Scientist: The target is a cupin domain-containing protein from Bacillota: MIAKKEARSYVYVIKGVRRKTLAVGDKGLMSQFLLEEGAVLPLHSHPHEQIGYLQSGEIVLVIGEEEHLLQAGDSWAIPADMPHAARAVKDSAALEVFMPVRQDYLD

The starting antibody Fv, numbered sequentially along each chain, is: VH: EVQLVESGAEVVKPGASVKMSCKASGYTFTNDYMHWIKQTPGQGLEWIGAIYPRNDKTSYTQKFKVKATLTSDKSSSTAYMQLSSLTSEDSAVYFCARLLSTEWYFSDYWGQGTSVTVSS VL: DIVMTQSPASLTVSLGQRATISCRASKSRNKYGVYFHHWYQQRPGQPPKLLIYLVDILQSGVPARFNGSGSGTDFTLNIHPVEEEDAATYYCQHQRIARITFGSGTKLEIK

Backbone model:
């Protein structure tokens, strides 16, 4: 199934962070996150496993109690229920795949 | 809206146990940790521990590992804390609280507290 | 375990002036400056209420006269101008995975 870039609009997540759901399959969902420089996603968890890829920019990804500095082209996998947080060092764009489908992201 | 409703005040004798409850509504109970906090007059806030209702994983401050037992019931969206072998030092107000949000907001929600009085 | 040391234990401030409350963590676990440090207000007879999260971000509905700052092990809450409803006890908090530490508290009185 194809999702064109115009199919959905960005949704405000928190100050400096927006997201847009891209492709949706039976087993998973891909979303794009846009983070403004200095924006912070607080420590949070969810039942979905999450695999991500940094399209552009630079972020600090906190997984558990460890901080990881990431550059464009880097990727990550976060197990289900693992607490994580992020801070954008620069304006950044990331792709995130959630498994199973996050129902709250079906815009 | 998120609400945490705690069970009523308890007056108990030394050596007894007490089990208090925290009923959650307004969110998916299994998606967030439930925290328990002790407050004694003049001594501030002490974090006791937390439970993650999806898998019942618990974490405790060392001081409370023997004193407190955290459980949950997913079907009723209720978290429980049992305190054992009560002494006068356990007389306090006990809060349940949701301090992490999976909805991308940092929000806190606190119960009104359960007063426990241990008297002989 | 991280110990959170607050100072002062109590503080009396004239209406309209500045209140400054300090919180020191016994150690820092940050490598790249992501601090899970928060401030809570507790008025008498009420549960604690979140004021500031992640060092300096005001919770919704919190007036701009509250300001947080800090890094490393040293964090500060400022209230300016102080108003009568600010009479309360203030706690700093350090957050880790499934572990939370509160500071000892600072009682603010208005004269």
């Amino acid at each position: 199934m194809i999702a064109k870039k115009e199919a959905r609009s960005y949704v405000y997540v928190i100050k400096g962070v927006r997201r847009k759901t891209l492709a949706v399959g039976d087993k998973g969902l891909m979303s794009q996150f846009l983070l403004e420089e200095g924006a912070v996603l607080p420590l949070h968890s969810h039942p979905h496993e999450q695999i991500g890829y940094l399209q552009s920019g630079e972020i600090v990804l906190v997984i558990g109690e460890e901080e990881h500095l990431l550059q464009a082209g880097d990727s990550w996998a976060i197990p289900a229920d693992m607490p994580h947080a992020a801070r954008a060092v620069k304006d950044s764009a990331a792709l995130e795949v959630f498994m199973p489908v996050r129902q709250d992201y079906l815009d | 809206e998120v609400q945490l409703v705690e069970s009523g005040a308890e007056v108990v004798k030394p050596g007894a146990s007490v089990k208090m409850s925290c009923k959650a509504s307004g969110y998916t109970f299994t998606n967030d940790y439930m925290h328990w906090i002790k407050q004694t007059p003049g001594q501030g806030l002490e974090w006791i521990g937390a439970i993650y209702p999806r898998n019942d994983k618990t974490s405790y401050t060392q001081k409370f590992k023997v004193k407190a037992t955290l459980t949950s019931d997913k079907s009723s969206s209720t978290a429980y804390m049992q305190l054992s072998s009560l002494t006068s030092e356990d007389s306090a107000v006990y809060f349940c609280a949701r301090l992490l949000s999976t909805e991308w907001y940092f929000s806190d929600y606190w119960g009104q507290g359960t007063s426990v009085t241990v008297s002989s | 375990d991280i110990v959170m040391t607050q100072s002062p234990a109590s503080l009396t401030v004239s209406l309209g002036q500045r209140a400054t409350i300090s919180c020191r963590a016994s150690k820092s676990r940050n490598k790249y400056g992501v601090y899970f440090h928060h401030w809570y207000q507790q008025r008498p007879g009420q549960p604690p209420k979140l004021l500031i999260y992640l060092v300096d971000i005001l919770q919704s509905g919190v007036p701009a006269r509250f300001n947080g700052s800090g890094s490393g092990t040293d964090f500060t809450l400022n209230i300016h101008p102080v108003e009568e409803e600010d009479a309360a006890t203030y706690y700093c908090q350090h957050q880790r995975i499934a572990r939370i530490t509160f500071g000892s508290g600072t009682k603010l009185e208005i004269k």

All structures and binding outcomes here are predicted from modeled complexes, not measured.

Light-chain N30 hydrogen-bonds to target E67, G33 grazes target E67 and R87, and framework Y53 grazes target I14 and P42. Tell me whether light-chain N30D/G33K/Y53W affects binding.

Colleague: It doesn't appear to in the predictions. The tryptophan packs against target I14 and P42, but the aspartate puts a negative charge beside target E67, and the lysine only brushes target R87. Gains and losses may cancel. The starting design remains the current lead.

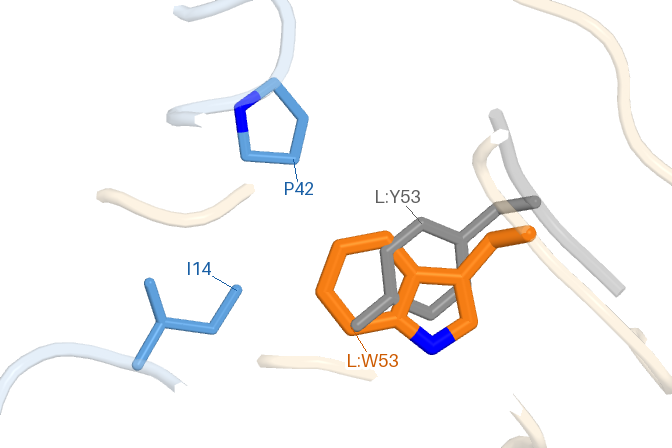
Light-chain Y53W beside target I14 and P42, with the old side chain gray, the new one orange and target residues blue. Here and below, any dashes link polar atoms that lie close in one sampled model; some don't hold up in repeat predictions, and the text doesn't count them.

Scientist: Light-chain I97, in CDR-L3, rests against target G64, E65 and P83. Claim: the I97K variant and the current lead bind about equally. True or false?

Colleague: False; the variant is predicted to bind worse. It has no reliable pose, but in this setting lysine may replace isoleucine's compact packing poorly.

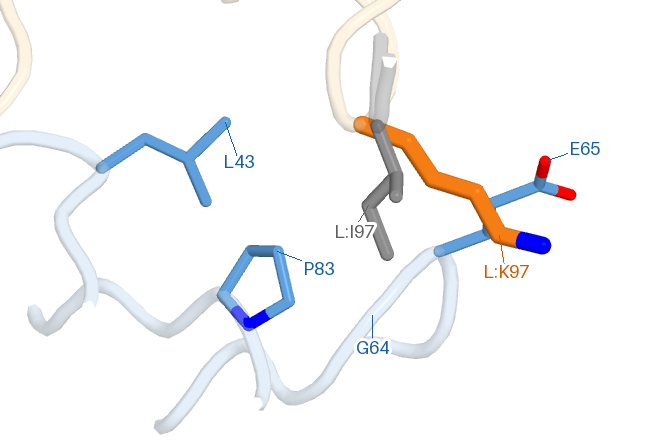
Light-chain I97K with target L43, G64, E65 and P83.

Scientist: Heavy-chain F106, in CDR-H3, contacts target P42. Suppose F106L were introduced. What would happen to binding?

Colleague: Probably little change, by the predictions. Leucine makes no steady target contact and some nearby packing disappears, while heavy-chain E103 gains a salt bridge to target R102. The ring seems dispensable.

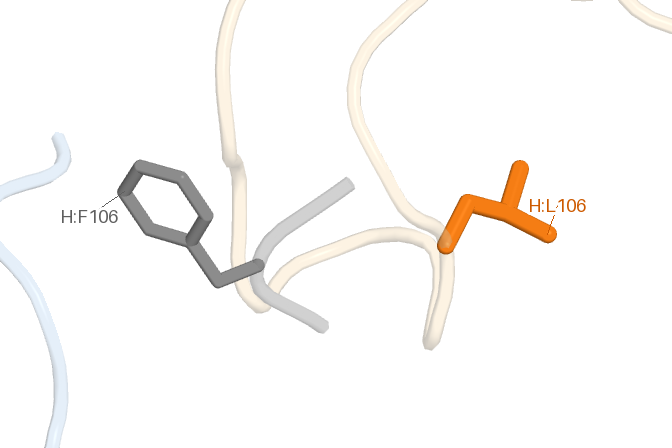
Heavy-chain F106L, with the old binder laid onto the new pose and no target residue close enough to draw.

Scientist: Heavy-chain R54, in CDR-H2, lies against target P47 and forms a salt bridge with target D81. Does R54G weaken or strengthen the association?

Colleague: It greatly weakens the predicted association, and no dependable pose emerges. Glycine supplies neither charge nor side-chain packing, and may also loosen the loop.

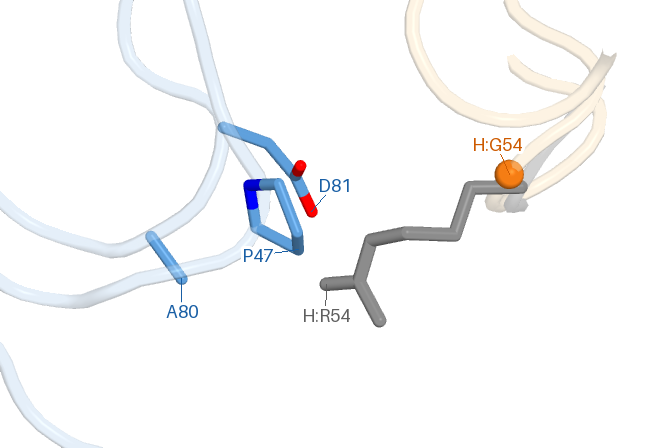
Heavy-chain R54G, laid onto the earlier design's pose, with target P47, A80 and D81.

Scientist: Light-chain F36, in CDR-L1, touches target L43, V62 and A85; L54, in CDR-L2, touches target V40 and P42. Does F36Y/L54T give better affinity than the current lead has?

Colleague: No, predicted affinity is about equal. Tyrosine keeps only target V62, and threonine only target V40. New packing may compensate: heavy-chain F106 reaches target I14, and light-chain I57 reaches target V40.

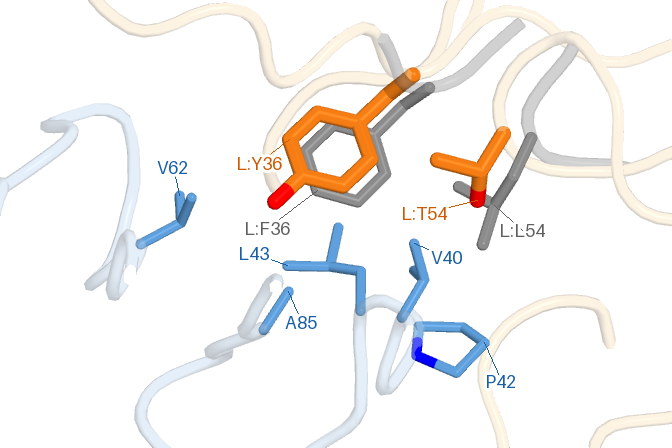
Light-chain F36Y/L54T with target V40, P42, L43, V62 and A85.

Scientist: Light-chain Y53 only skims target I14 and P42. Tell me whether Y53F affects binding.

Colleague: It isn't predicted to. Phenylalanine settles against target I14, while heavy-chain W104 loses some packing. The hydroxyl seems unnecessary beside this nonpolar patch.

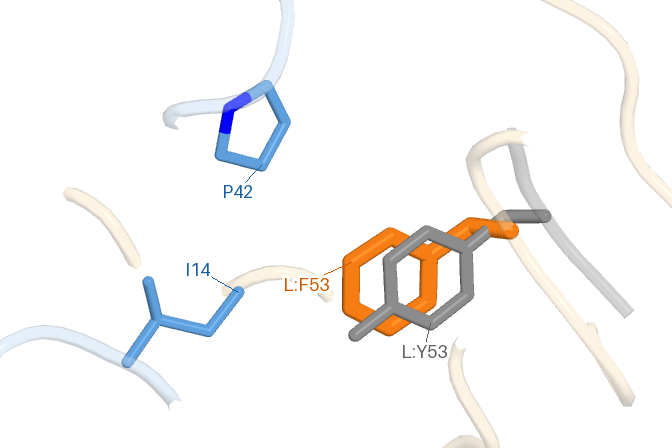
Light-chain Y53F with target I14 and P42.

Scientist: In CDR-H1, heavy-chain N31 grazes target S45 and P47, and heavy-chain Y33 has no steady contact. Light-chain Q95 packs against target L43. Claim: heavy-chain N31I/Y33V with light-chain Q95Y binds about as well as the current lead. True or false?

Colleague: False; predicted binding is worse. Tyrosine might crowd target L43, but the pose is uncertain and no single mutation can be blamed.

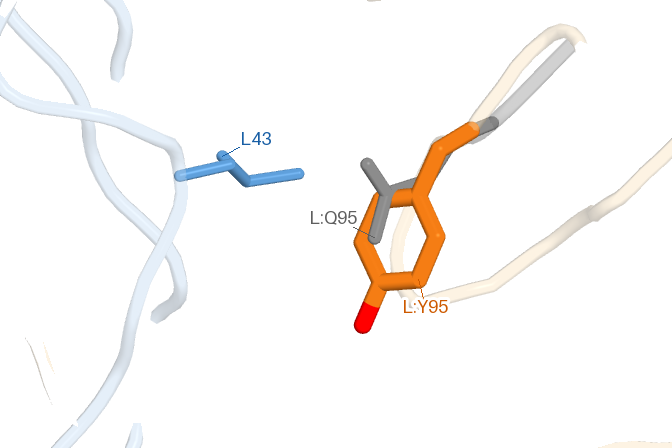
Light-chain Q95Y with target L43.

Scientist: Heavy-chain Y52 hydrogen-bonds to target D81. Light-chain Y32 lies across target V60, E67, H68 and L69. Suppose heavy-chain Y33N/Y52F and light-chain Y32K were introduced. What would happen?

Colleague: Binding would be expected to weaken. There is no trustworthy pose, but phenylalanine lacks the hydrogen-bonding hydroxyl and lysine lacks the broad aromatic face. Either loss could matter.

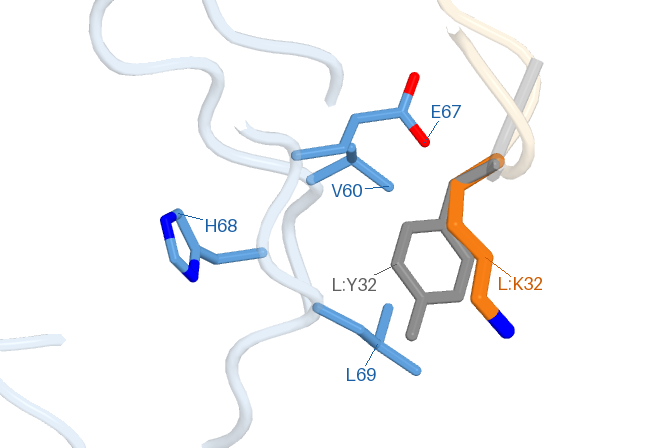
Light-chain Y32K with target V60, E67, H68 and L69.

Scientist: Light-chain K31 makes a backbone hydrogen bond with target E67. Does light-chain K31R/Y53D with heavy-chain Y52R, also replacing the tyrosines near target I14 and D81, weaken or strengthen the association?

Colleague: It weakens it in the model, leaving the contacts unresolved. Aspartate may suit the nonpolar patch poorly, and arginine may not fit beside target D81 despite its complementary charge.

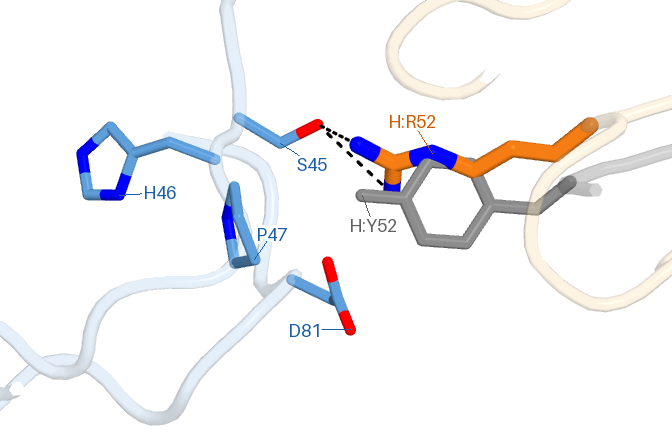
Heavy-chain Y52R with target S45, H46, P47 and D81.

Scientist: Heavy-chain R54 pairs with target D81, and light-chain G33 brushes target E67 and R87. Does heavy-chain R54N with light-chain G33D give better affinity?

Colleague: No, poorer predicted affinity, with no reliable pose. Asparagine cannot form the salt bridge, which fits the glycine result, and target E67 may repel the added aspartate.

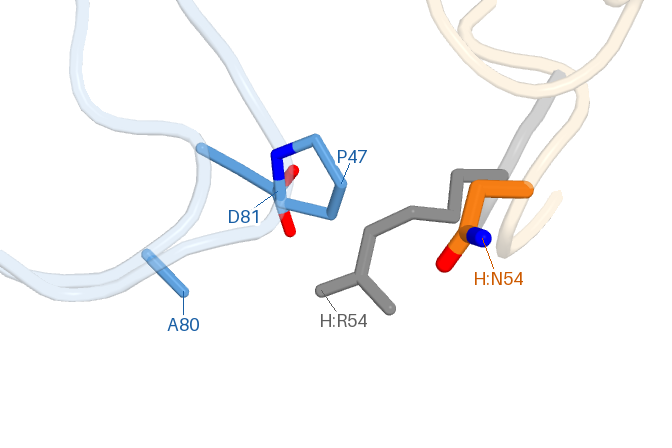
Heavy-chain R54N with target P47, A80 and D81.

Scientist: Light-chain Y32 covers the patch around target L69, R96 forms a salt bridge with target E65, and I97 packs beside it. Tell me whether light-chain Y32V/R96K/I97T affects binding.

Colleague: It seems to: predicted binding weakens sharply. The new contacts are uncertain. All three side chains shrink, so packing and reach may suffer even though the positive charge stays.

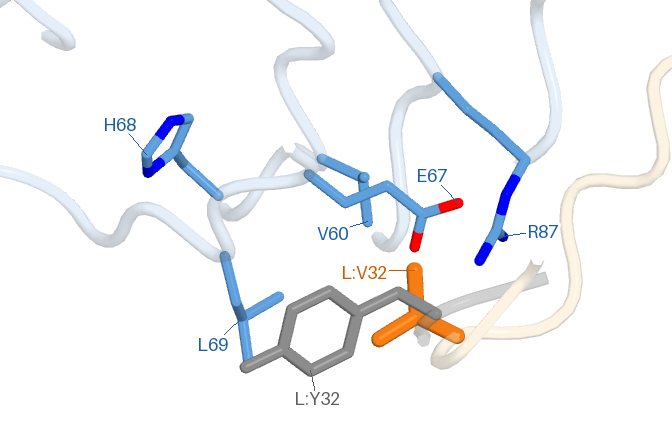
Light-chain Y32V with target V60, E67, H68, L69 and R87.

Scientist: Light-chain L54 sits against target V40 and P42. Claim: the L54I variant and the current lead bind about equally. True or false?

Colleague: True, as modeled. Isoleucine loses target P42 but keeps V40, which light-chain I57 now also touches. As with threonine, the position seems tolerant of a different shape.

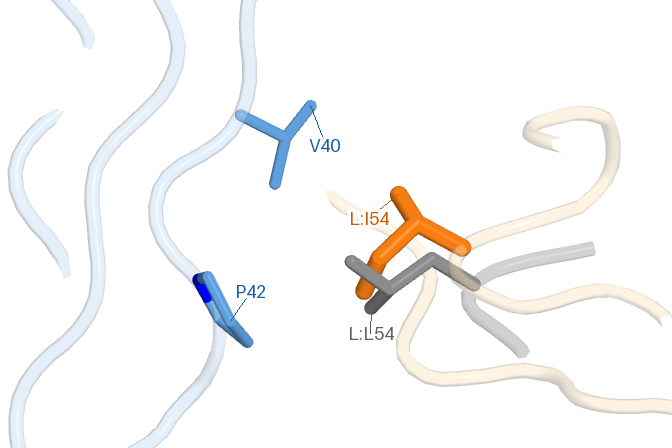
Light-chain L54I with target V40 and P42.

Scientist: Suppose heavy-chain R54G and light-chain G33T were introduced, replacing the partner of target D81 and the glycine near target E67. What would happen?

Colleague: Binding is predicted to weaken greatly, with no dependable pose. Losing the arginine alone does likewise, so threonine offers no apparent rescue. The starting design is still the current lead.

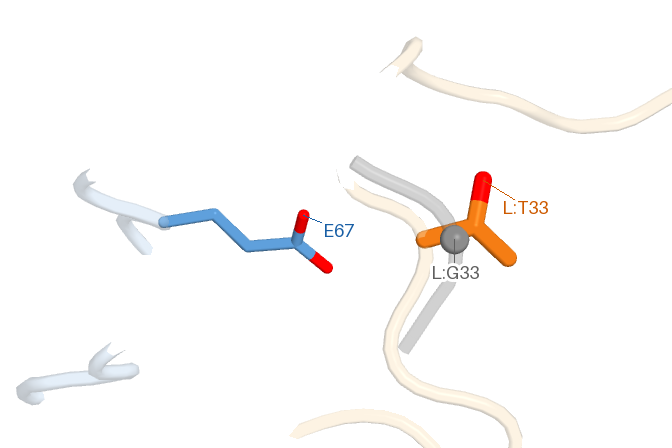
Light-chain G33T with target E67.

Scientist: Light-chain F36 contacts the nonpolar target residues L43, V62 and A85, while light-chain A98, in CDR-L3, has no steady contact. Does F36E/A98L weaken or strengthen the association?

Colleague: It greatly strengthens the predicted association, and this variant becomes the current lead. The pose shifts. Glutamate packs against target P42 and hydrogen-bonds to the backbone of target L43, while leucine packs against that same residue. Heavy-chain Y52, T102 and E103 gain contacts with target S45, P42 and H44, respectively, as heavy-chain L100 and W104 lose some. Pairing a backbone bond with nonpolar packing may anchor this target loop, though neither mutation can be credited alone.

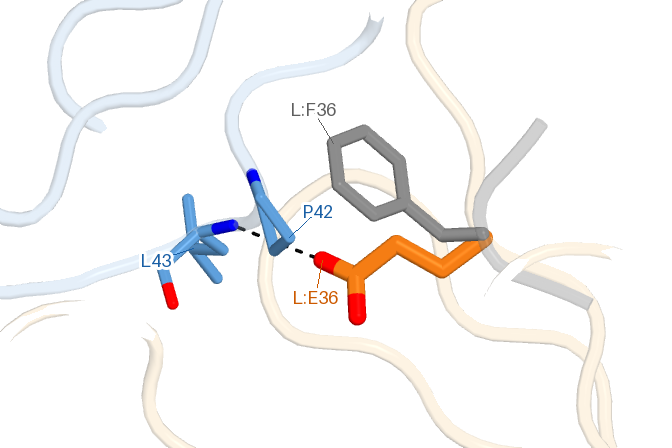
Light-chain F36E with target P42 and L43, the old binder laid onto the new pose.

Scientist: Light-chain I97 now lies against target E65 and E67. Does I97K give better affinity than the current lead has?

Colleague: Yes, better predicted affinity, so it is carried forward. Lysine packs along target V62, E65 and E67, and makes both a salt bridge and a backbone hydrogen bond with target E65. The same mutation hurts the starting design, so the shifted pose probably places it where its charge is useful.

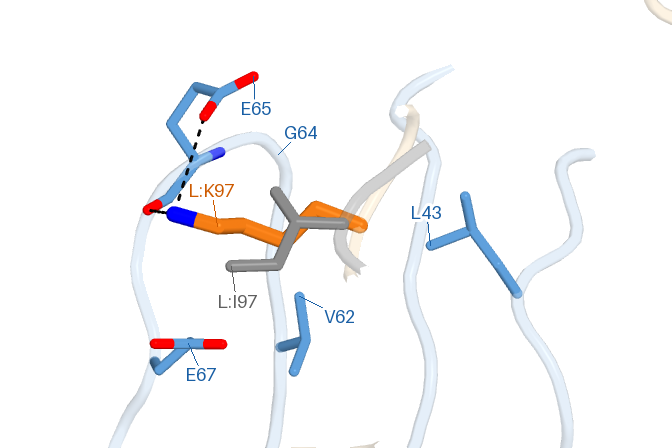
Light-chain I97K with target L43, V62, G64, E65 and E67.

Scientist: Heavy-chain T102 touches target L41, P42 and H44, and heavy-chain F106 touches target I14 and P42. Light-chain I57, in CDR-L2, touches target I14 and K15. Claim: heavy-chain T102P/F106L with light-chain I57T binds about as well as the current lead. True or false?

Colleague: False; it is predicted to bind better and becomes the current lead. Proline keeps the same partners, leucine keeps target I14, and threonine just brushes target K15. Light-chain K97 loses target V62. These contacts don't explain the gain. Proline might stiffen CDR-H3, but its effect isn't isolated.

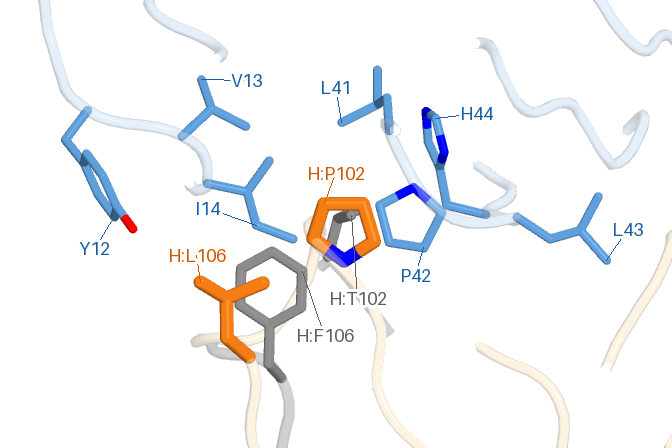
Heavy-chain T102P/F106L with target residues including I14, L41, P42 and H44.

Scientist: Heavy-chain Y33 now grazes target S45 and P83, and heavy-chain S107, in CDR-H3, has no steady contact. Suppose Y33F/S107N were introduced. What would happen?

Colleague: Little change is predicted. Phenylalanine packs against both target residues, and asparagine finds no lasting partner. The extra packing apparently adds little, so the current lead stays.

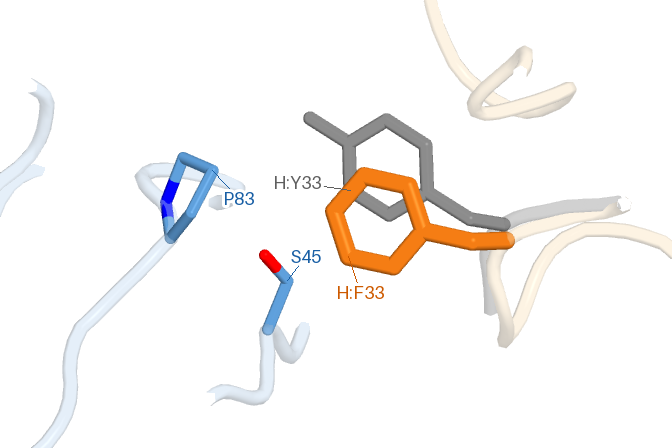
Heavy-chain Y33F with target S45 and P83.

Scientist: Which design is best overall?

Colleague: The one with heavy-chain T102P/F106L and light-chain F36E/I57T/I97K/A98L. Its interface is modeled with confidence, and it is predicted to bind far better than the start: VH: EVQLVESGAEVVKPGASVKMSCKASGYTFTNDYMHWIKQTPGQGLEWIGAIYPRNDKTSYTQKFKVKATLTSDKSSSTAYMQLSSLTSEDSAVYFCARLLSPEWYLSDYWGQGTSVTVSS VL: DIVMTQSPASLTVSLGQRATISCRASKSRNKYGVYEHHWYQQRPGQPPKLLIYLVDTLQSGVPARFNGSGSGTDFTLNIHPVEEEDAATYYCQHQRKLRITFGSGTKLEIK

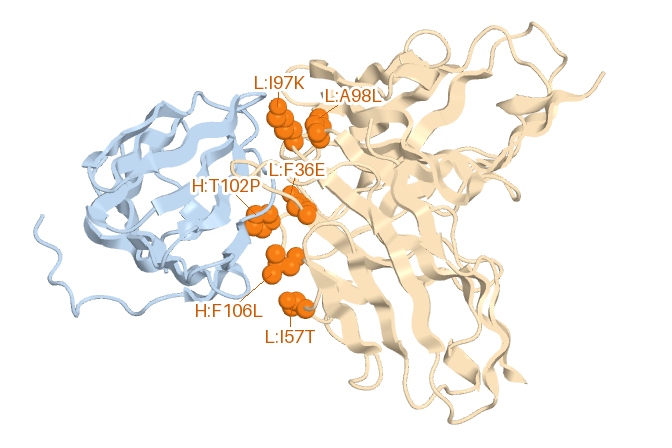
The final complex, with the target pale blue, the binder pale orange and side chains that differ from the start as orange spheres.

Scientist: What does this target want from a binder?

Colleague: The predictions favor a close grip on the target loop from P42 to H44: a hydrogen-bond acceptor at light-chain 36, a nonpolar side chain at light-chain 98, and compact packing from heavy-chain P102.

They also favor positive charges facing the target's acids. Heavy-chain R54, supported by Y52's hydrogen bond, meets target D81. Light-chain K97 and R99 meet target E65, and light-chain R96 meets target E67. Conversely, heavy-chain E103 and light-chain D56 pair with target R102 and K15.

Nonpolar packing completes the site. Light-chain Y32 and V34 cover target L69, V60 and V62, while light-chain 53 and 54 and heavy-chain 106 gather around target I14 and tolerate similar replacements in the starting design.

The predictions argue most clearly against removing heavy-chain R54. Combinations replacing heavy-chain Y52 or light-chain Y32 also fare poorly. Avoid judging a mutation in only one setting: lysine at light-chain 97 is favored only after the pose shifts.